Substitutions in a nanobody designed against TonB

The target was the energy transducer TonB from Parashewanella hymeniacidonis.

Target sequence: MPINAAGKFNQYWITEKDQQNTILTLKQRNLLQKHSVKVVATYLVDSNGNVYDVKITESNGEGLFAEKVKLSLQRRVYKPAKTNPNRQPVYNRSQAEFAINKK

Starting nanobody, numbered sequentially along the chain: QVQLVESGGGLVQAGGSLRLSCAASGFTISGYYAHWYRQAPGKEREWVAAISPSGSSTHYADSVKGRFTISRDNAKNTVYLQMNSLKPEDTAVYYCNVSRLLGFDDDPEYWGQGTQVTVSS

Structure prediction before any mutation:
């Protein structure tokens, strides 16, 4: 019985593992030199803190970053926040941003 | 219990050098971009330098280019800022911060407490 996190995701789940591949293709690097890339994803976090049902719903990255976001989310593991002792499963919508130089 | 701790600040005369360290604990810094920022009293925080996770790419603000060098030692879970040819306008609290190549808007940010650098004329 998952609920929508509704902007309160950190009240339910805290990132425990975040494995990211930091290698960029030449096309990815060239695009990031022109502008940051934002990708919106939706996903389920189950009662064990595992991620399912990842969908990419928005992107300005010309399709070059969707797989990287999806794989990153699929490999994530969460632990319950202190405010979530019952391990409530949630649907979350979050925006991912790729930036080489952050100011 | 994720923590970043800056050290190496102090009082130095103009033209002198300092080396700042940013030690990470509770996580492995090698997967992160690392940044130095600084903030002088009454001013907004300003970005100074950045280094990629492997150390293969570095970037600098124009005001420090050629004088400051960012580096990292992933085996020691530490990032450095070598500051040479220091000027009074470099006086500030220096902060380190880390980010992922891919950052999610609901991810926590990691910041250090800062280390004071004072450059006398």
């Amino acid at each position: 019985m998952p609920i929508n996190a509704a902007g309160k995701f950190n009240q339910y789940w805290i990132t425990e593992k975040d494995q990211q591949n930091t290698i960029l293709t030449l096309k990815q690097r060239n695009l990031l030199q022109k502008h940051s890339v934002k990708v919106v994803a939706t996903y389920l976090v189950d009662s064990n803190g595992n991620v399912y049902d990842v969908k990419i719903t928005e992107s300005n990255g010309e399709g070059l970053f969707a797989e990287k976001v999806k794989l990153s989310l699929q490999r994530r593991v969460y632990k319950p926040a202190k405010t979530n002792p019952n391990r409530q499963p949630v649907y979350n919508r979050s925006q991912a941003e790729f930036a080489i130089n952050k100011k | 219990q994720v923590q970043l701790v800056e050290s190496g600040g102090g009082l130095v005369q103009a033209g002198g050098s300092l080396r700042l360290s940013c030690a990470a604990s509770g996580f492995t810094i090698s997967g992160y971009y690392a940044h130095w920022y600084r903030q002088a009293p009454g001013k907004e925080r300003e970005w100074v330098a950045a280094i990629s996770p492997s150390g293969s790419s570095t970037h600098y603000a124009d005001s420090v280019k050629g004088r400051f060098t960012i580096s990292r030692d992933n085996a020691k879970n530490t990032v450095y800022l070598q500051m040479n040819s220091l000027k009074p306008e470099d006086t500030a609290v220096y902060y380190c911060n880390v980010s992922r190549l891919l950052g999610f808007d609901d991810d926590p940010e990691y910041w250090g407490q800062g280390t004071q650098v004072t450059v006398s004329s």

Binding was never measured; all structures and effects described here were computed.

1. G103L was expected to improve binding. In the binder's CDR3, Gly103 had made only a backbone hydrogen bond with target Glu97. Leucine kept that bond and added packing against target Ala99 and Lys102, probably by supplying nonpolar surface that glycine lacks. Although binder Arg100 lost its salt bridge with target Asp18, the variant became the baseline.

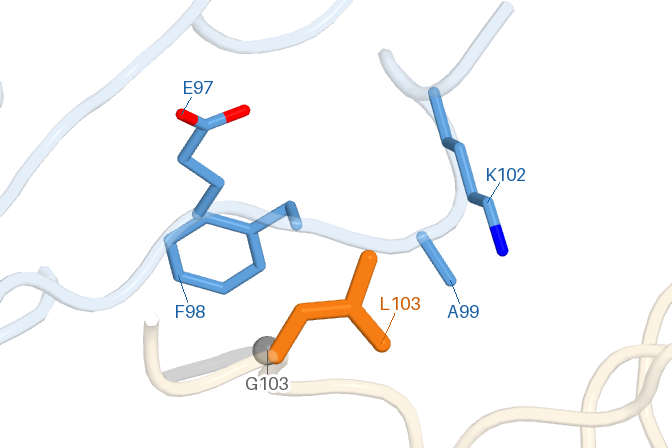
G103L near target Glu97, Ala99 and Lys102, with the old side chain gray, the new one orange and target residues blue. These views use one predicted model apiece and draw its polar contacts as dashes; some don't hold up in repeat predictions, and the text doesn't count them.

2. L101P was predicted to be affinity-neutral. This CDR3 position kept its contact with target Thr22 and its backbone bond with Ala99, but lost a bond to Gln20 and packing on Leu24, Lys68 and Phe98. Gains elsewhere, including the restored salt bridge from binder Arg100, may have compensated. The baseline was unchanged.

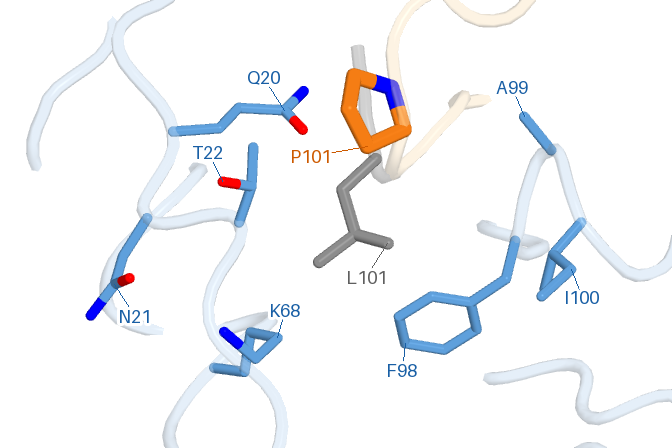
L101P near target Gln20, Thr22, Phe98 and Ala99.

3. L101P/L102A was predicted to perform far worse than the baseline, and no reliable complex emerged. Binder Leu102 had lain against target Gln20, Lys68, Val69 and Phe98. Since L101P alone was tolerated, alanine was probably too small for this site, at least beside proline.

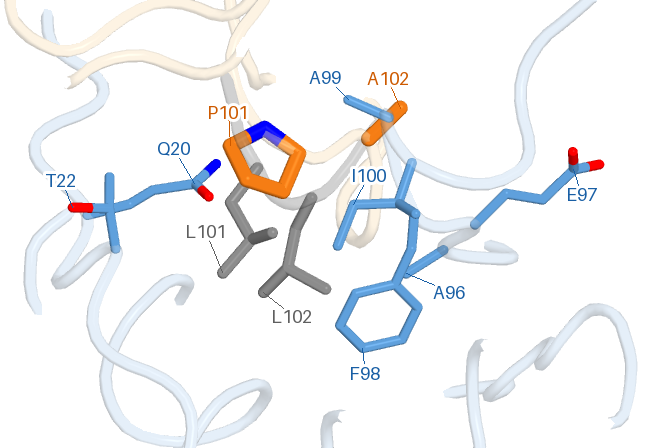
L101P/L102A superposed on the earlier pose, near target Gln20, Thr22 and Phe98.

4. H35E/L103R ranked below the baseline for predicted binding. CDR1 His35 had grazed target Ala99 and Lys102, whereas glutamate made no stable contact. Binder Arg103 kept the backbone bond with target Glu97 but lost leucine's packing. Charge may suit these sites poorly, though neither substitution was tested alone.

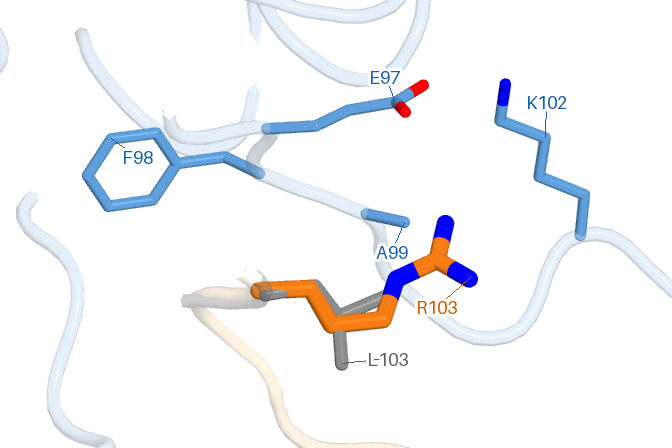
L103R near target Glu97, Ala99 and Lys102.

5. P53G/L102V was predicted to bind more favorably and became the baseline. CDR2 Pro53 had only brushed target Thr22, and glycine made no lasting contact. Binder Val102 retained leucine's contacts with target Gln20, Lys68 and Phe98, but not Val69. Binder His35 and Tyr37 gained hydrogen bonds to the backbone of target Ala99 and Lys102, respectively. The binder may have settled more closely, but neither substitution could be credited separately.

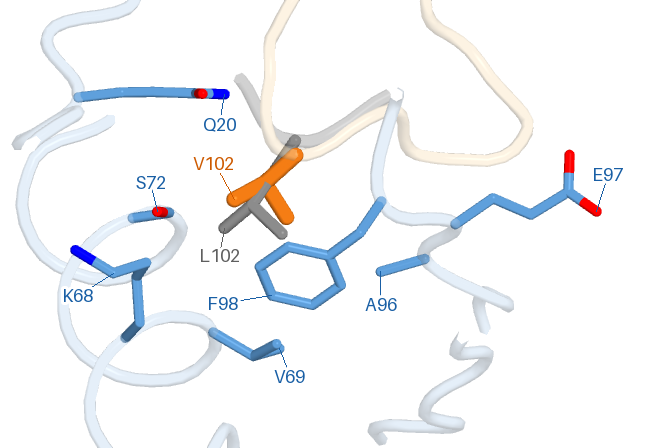
L102V near target Gln20, Lys68, Val69 and Phe98.

6. L103G/D105E was expected to weaken binding greatly, and its placement was uncertain. Glycine removed the side chain that had packed on target Lys102. CDR3 Asp105 had hydrogen-bonded along the target strand at Ser94 and Gln95, an arrangement the longer glutamate may have disturbed.

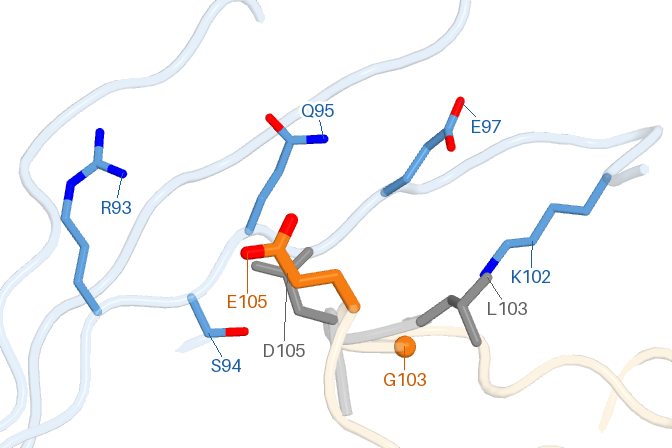
L103G/D105E near target Ser94, Gln95, Glu97 and Lys102.

7. R100Q was predicted to reduce affinity. In CDR3, Arg100 had formed a salt bridge with target Asp18. Glutamine instead bonded to that residue's backbone and packed on Asp18 and Gln20. The neutral amide apparently could not replace the charge pair, although contacts also shifted around binder His35 and Trp47.

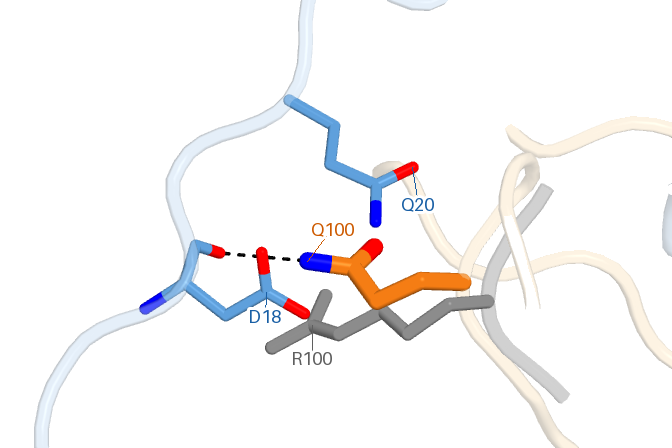
R100Q near target Asp18 and Gln20.

8. H59W/L101W was predicted to fare much worse than the baseline, with no dependable pose. CDR2 His59 had rested on target Arg29 and Ile100, and binder Leu101 on target Thr22, Leu24, Phe98 and Ile100. Either tryptophan may have been too bulky.

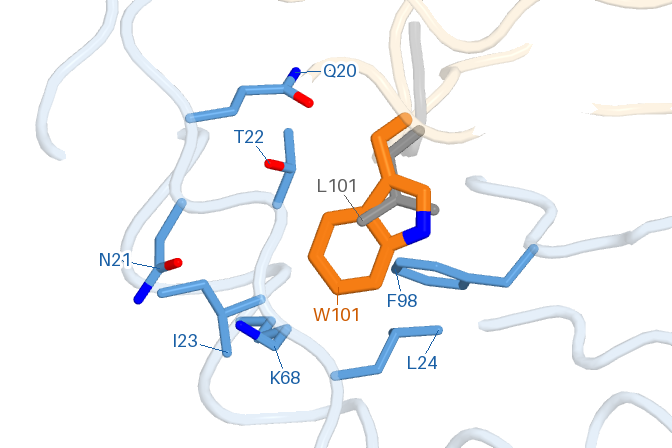
L101W near target Thr22, Leu24 and Phe98.

9. L101I/F104Y ranked far below the baseline for predicted binding. Binder Ile101 gained a backbone bond to target Gln20 but lost the one with Ala99, along with packing on Phe98 and Ile100. CDR3 Phe104 had lain against target Val69, Ser72, Leu73, Arg76 and Ala96; tyrosine hydrogen-bonded to Ser72 but left Val69. The new polar bonds seemingly did not repay the lost packing.

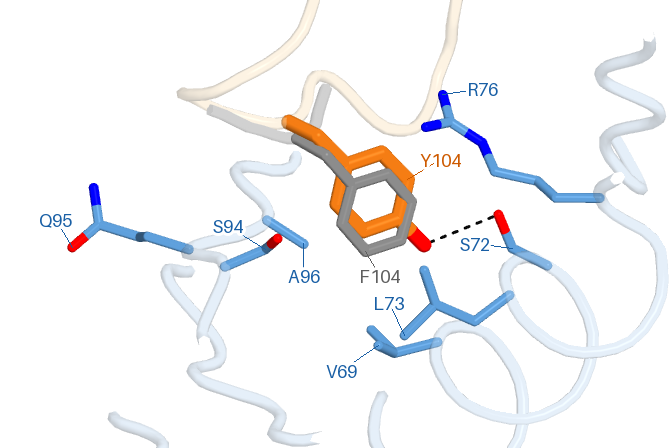
F104Y near target Val69, Ser72, Leu73 and Arg76.

10. S99R/D107W was modelled as binding much less favorably than the baseline. CDR3 Ser99 had scarcely reached target Ala99; arginine paired with target Glu97 but approached the like-charged Lys102. CDR3 Asp107 had formed a salt bridge with target Arg76 despite lying near Asp18, whereas tryptophan packed on Thr15 and Asp18. The new repulsion, the lost bridge or both may have been responsible.

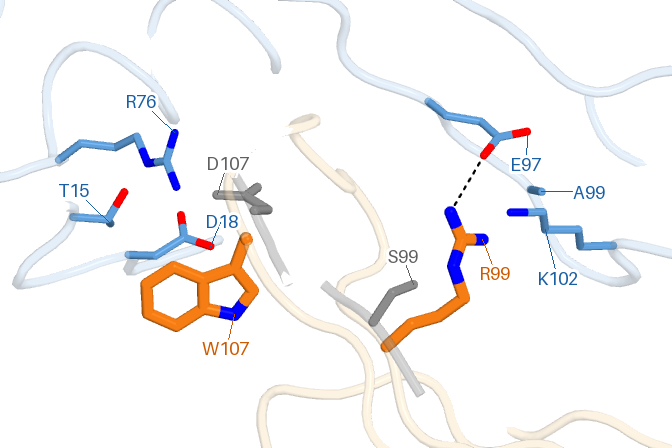
S99R/D107W near target Asp18, Arg76, Glu97 and Lys102.

11. H35L/H59F was expected to strengthen binding. Binder Leu35 gave up histidine's hydrogen bond to target Ala99 but still packed against it. Binder Phe59 kept the contacts with target Arg29 and Ile100 and added Gln33. Nonpolar side chains plausibly suited this patch better, though their separate contributions were unresolved. The pair was carried into the baseline.

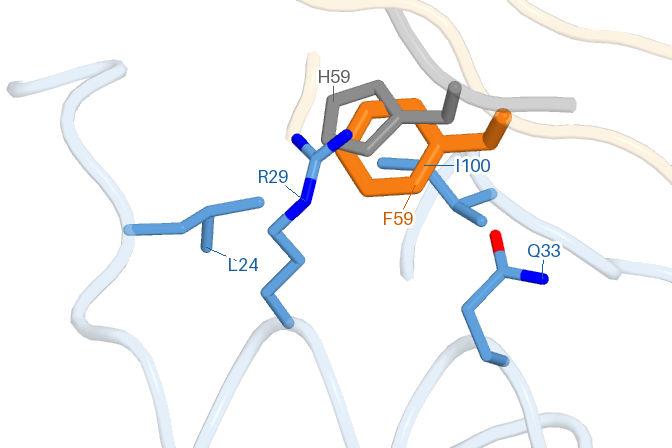
H59F near target Arg29, Gln33 and Ile100.

12. R100L/D106G was predicted to reduce affinity sharply. Binder Leu100 touched target Asp18 but could not form a salt bridge. CDR3 Asp106 had packed on target Phe9, hydrogen-bonded to Thr15 and Tyr78, and paired with Arg76; glycine offered only backbone bonds to Asn10 and Thr15. Removing both charge pairs was the likely cost.

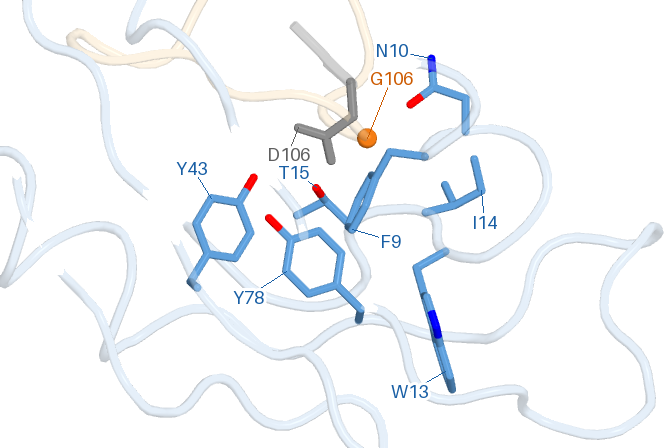
D106G near target Phe9, Asn10, Thr15 and Tyr78.

13. V102N was predicted to perform far worse than the baseline and could not be placed with confidence. Binder Val102 had packed on target Gln20, Lys68 and Phe98. Asparagine is similar in size but polar, suggesting that this site needed a hydrophobic side chain.

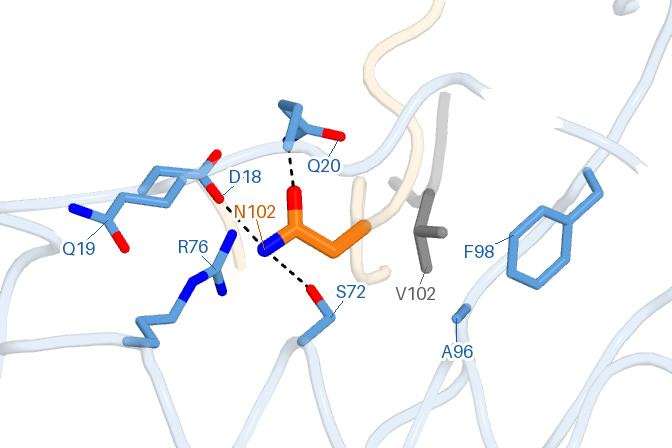
V102N near target Gln20, Ala96 and Phe98.

14. F59M/D106F ranked far below the baseline for predicted binding, without a trustworthy pose. Methionine removed the binder's ring from target Arg29, Gln33 and Ile100, while phenylalanine could not reproduce aspartate's polar bonds to target Thr15, Tyr78 and Arg76. Either loss could have contributed.

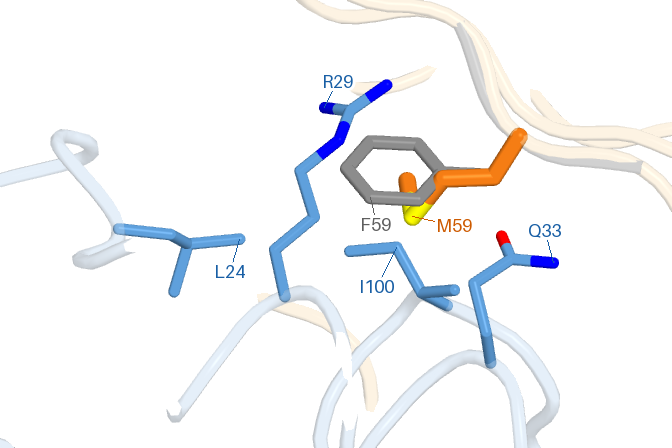
F59M superposed on the earlier pose, near target Arg29, Gln33 and Ile100.

15. R100G/L103P was computed to bind far less favorably than the baseline, and the complex was poorly defined. Glycine removed the charge facing target Asp18. Proline lacks a backbone NH and may have disrupted the pairing between binder position 103 and target Glu97.

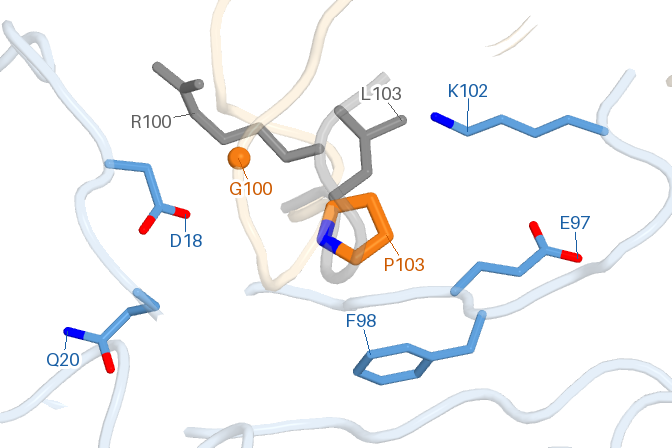
R100G/L103P near target Asp18, Glu97 and Lys102.

16. F104E/D107N was expected to weaken binding severely, and no convincing pose was found. Glutamate put a charge where the binder's ring had met target Val69, Leu73 and Ala96, while asparagine removed a charge paired with target Arg76. Both changes were plausibly unfavorable.

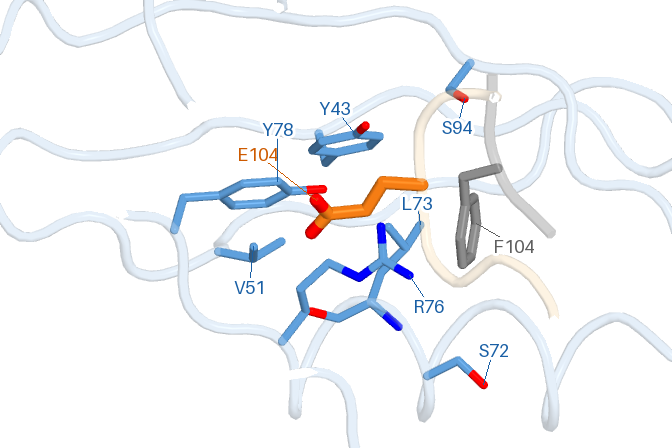
F104E superposed on the earlier pose, near target Ser72, Leu73 and Arg76.

17. A50K was predicted to lower affinity greatly. CDR2 Ala50 had packed on target Ile100, whereas lysine made no stable contact. The binder shifted, losing the packing of its Tyr33 and Leu35 on target Ala99 and bringing its N-terminus to target Glu16 and Lys17. The original site probably could not accommodate a long, charged side chain.

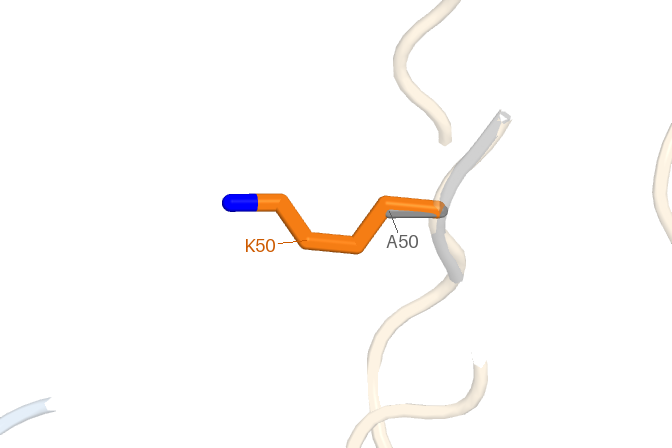
A50K, with the previous binder superposed on the new pose and no target residue close enough to show.

18. Y33D/L35F was predicted to perform much worse than the baseline. In CDR1, Tyr33 had covered target Ala99 and Ile100, and Leu35 had touched Ala99. Neither replacement held a contact, and the binder again moved. Lost aromatic packing at position 33 or crowding at 35 may have displaced it.

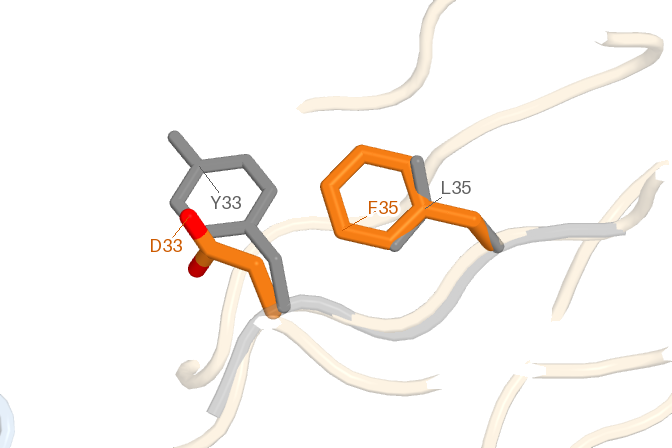
Y33D/L35F, with the previous binder superposed on the new pose and no target residue close enough to show.

19. V102L/L103G, which restored two starting residues, ranked far below the baseline for predicted binding. Binder Leu102 traded packing on target Gln20 and Lys68 for Val69 and Ala96. Binder Gly103 kept the bond with target Glu97 but lost packing on Lys102, and binder Tyr33 and Leu35 left target Ala99. The result agreed with round 1 in favoring leucine at 103, though both reversions may have mattered.

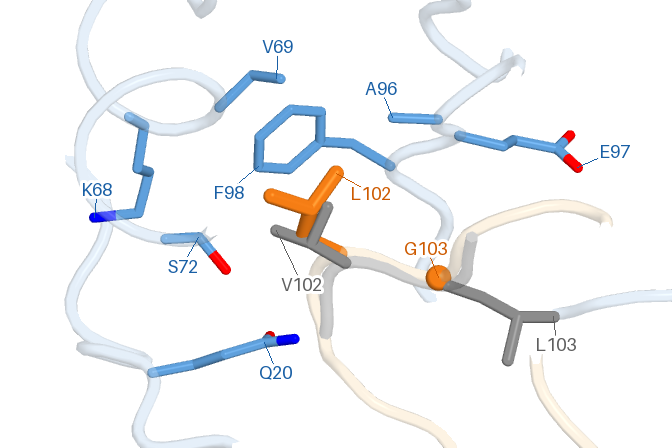
V102L/L103G near target Gln20, Lys68, Val69 and Glu97.

The best design was the baseline from round 11, carrying H35L/P53G/H59F/L102V/G103L. It ranked far above the starting nanobody for predicted binding, with a confidently modelled interface.

Final sequence: QVQLVESGGGLVQAGGSLRLSCAASGFTISGYYALWYRQAPGKEREWVAAISGSGSSTFYADSVKGRFTISRDNAKNTVYLQMNSLKPEDTAVYYCNVSRLVLFDDDPEYWGQGTQVTVSS

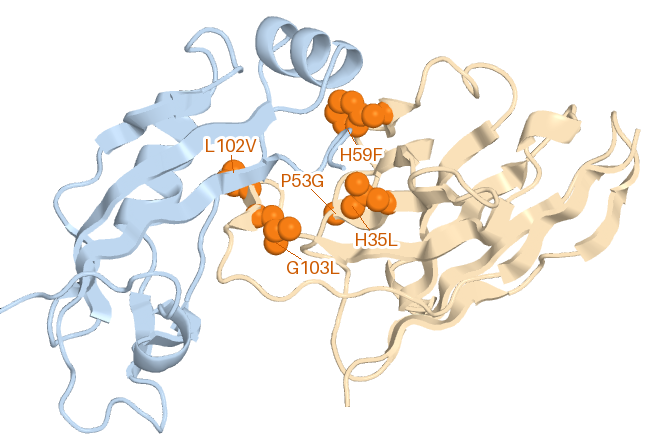
The final complex, with the target pale blue, the binder pale orange and side chains differing from the start as orange spheres.

Overall, the predictions favored a CDR3 whose backbone paired with target Gln95, Glu97 and Ala99 through binder Asp105, Leu103 and Leu101. Its hydrophobic side chains included Val102 against target Phe98, Leu103 against target Lys102, and Phe104 against the target helix around Leu73. Flanking charges completed the loop, with binder Arg100 facing target Asp18, and binder Asp106 and Asp107 facing target Arg76. Outside CDR3, the predictions favored nonpolar packing around target Ala99 and Ile100 from binder Tyr33, Leu35, Trp47, a small Ala50 and an aromatic Phe59.

Single substitutions argued against losing the positive charge at binder position 100, placing a polar amide at 102 or introducing a long, charged residue at 50, while proline was tolerated at 101. Less certainly, because they were made in pairs, the other substitutions argued against alanine at 102, proline or arginine at 103, tryptophan at 59 or 101, and replacing Tyr33, Phe104 or the aspartates at 105–107. Glycine at 103 was consistently less favored than leucine.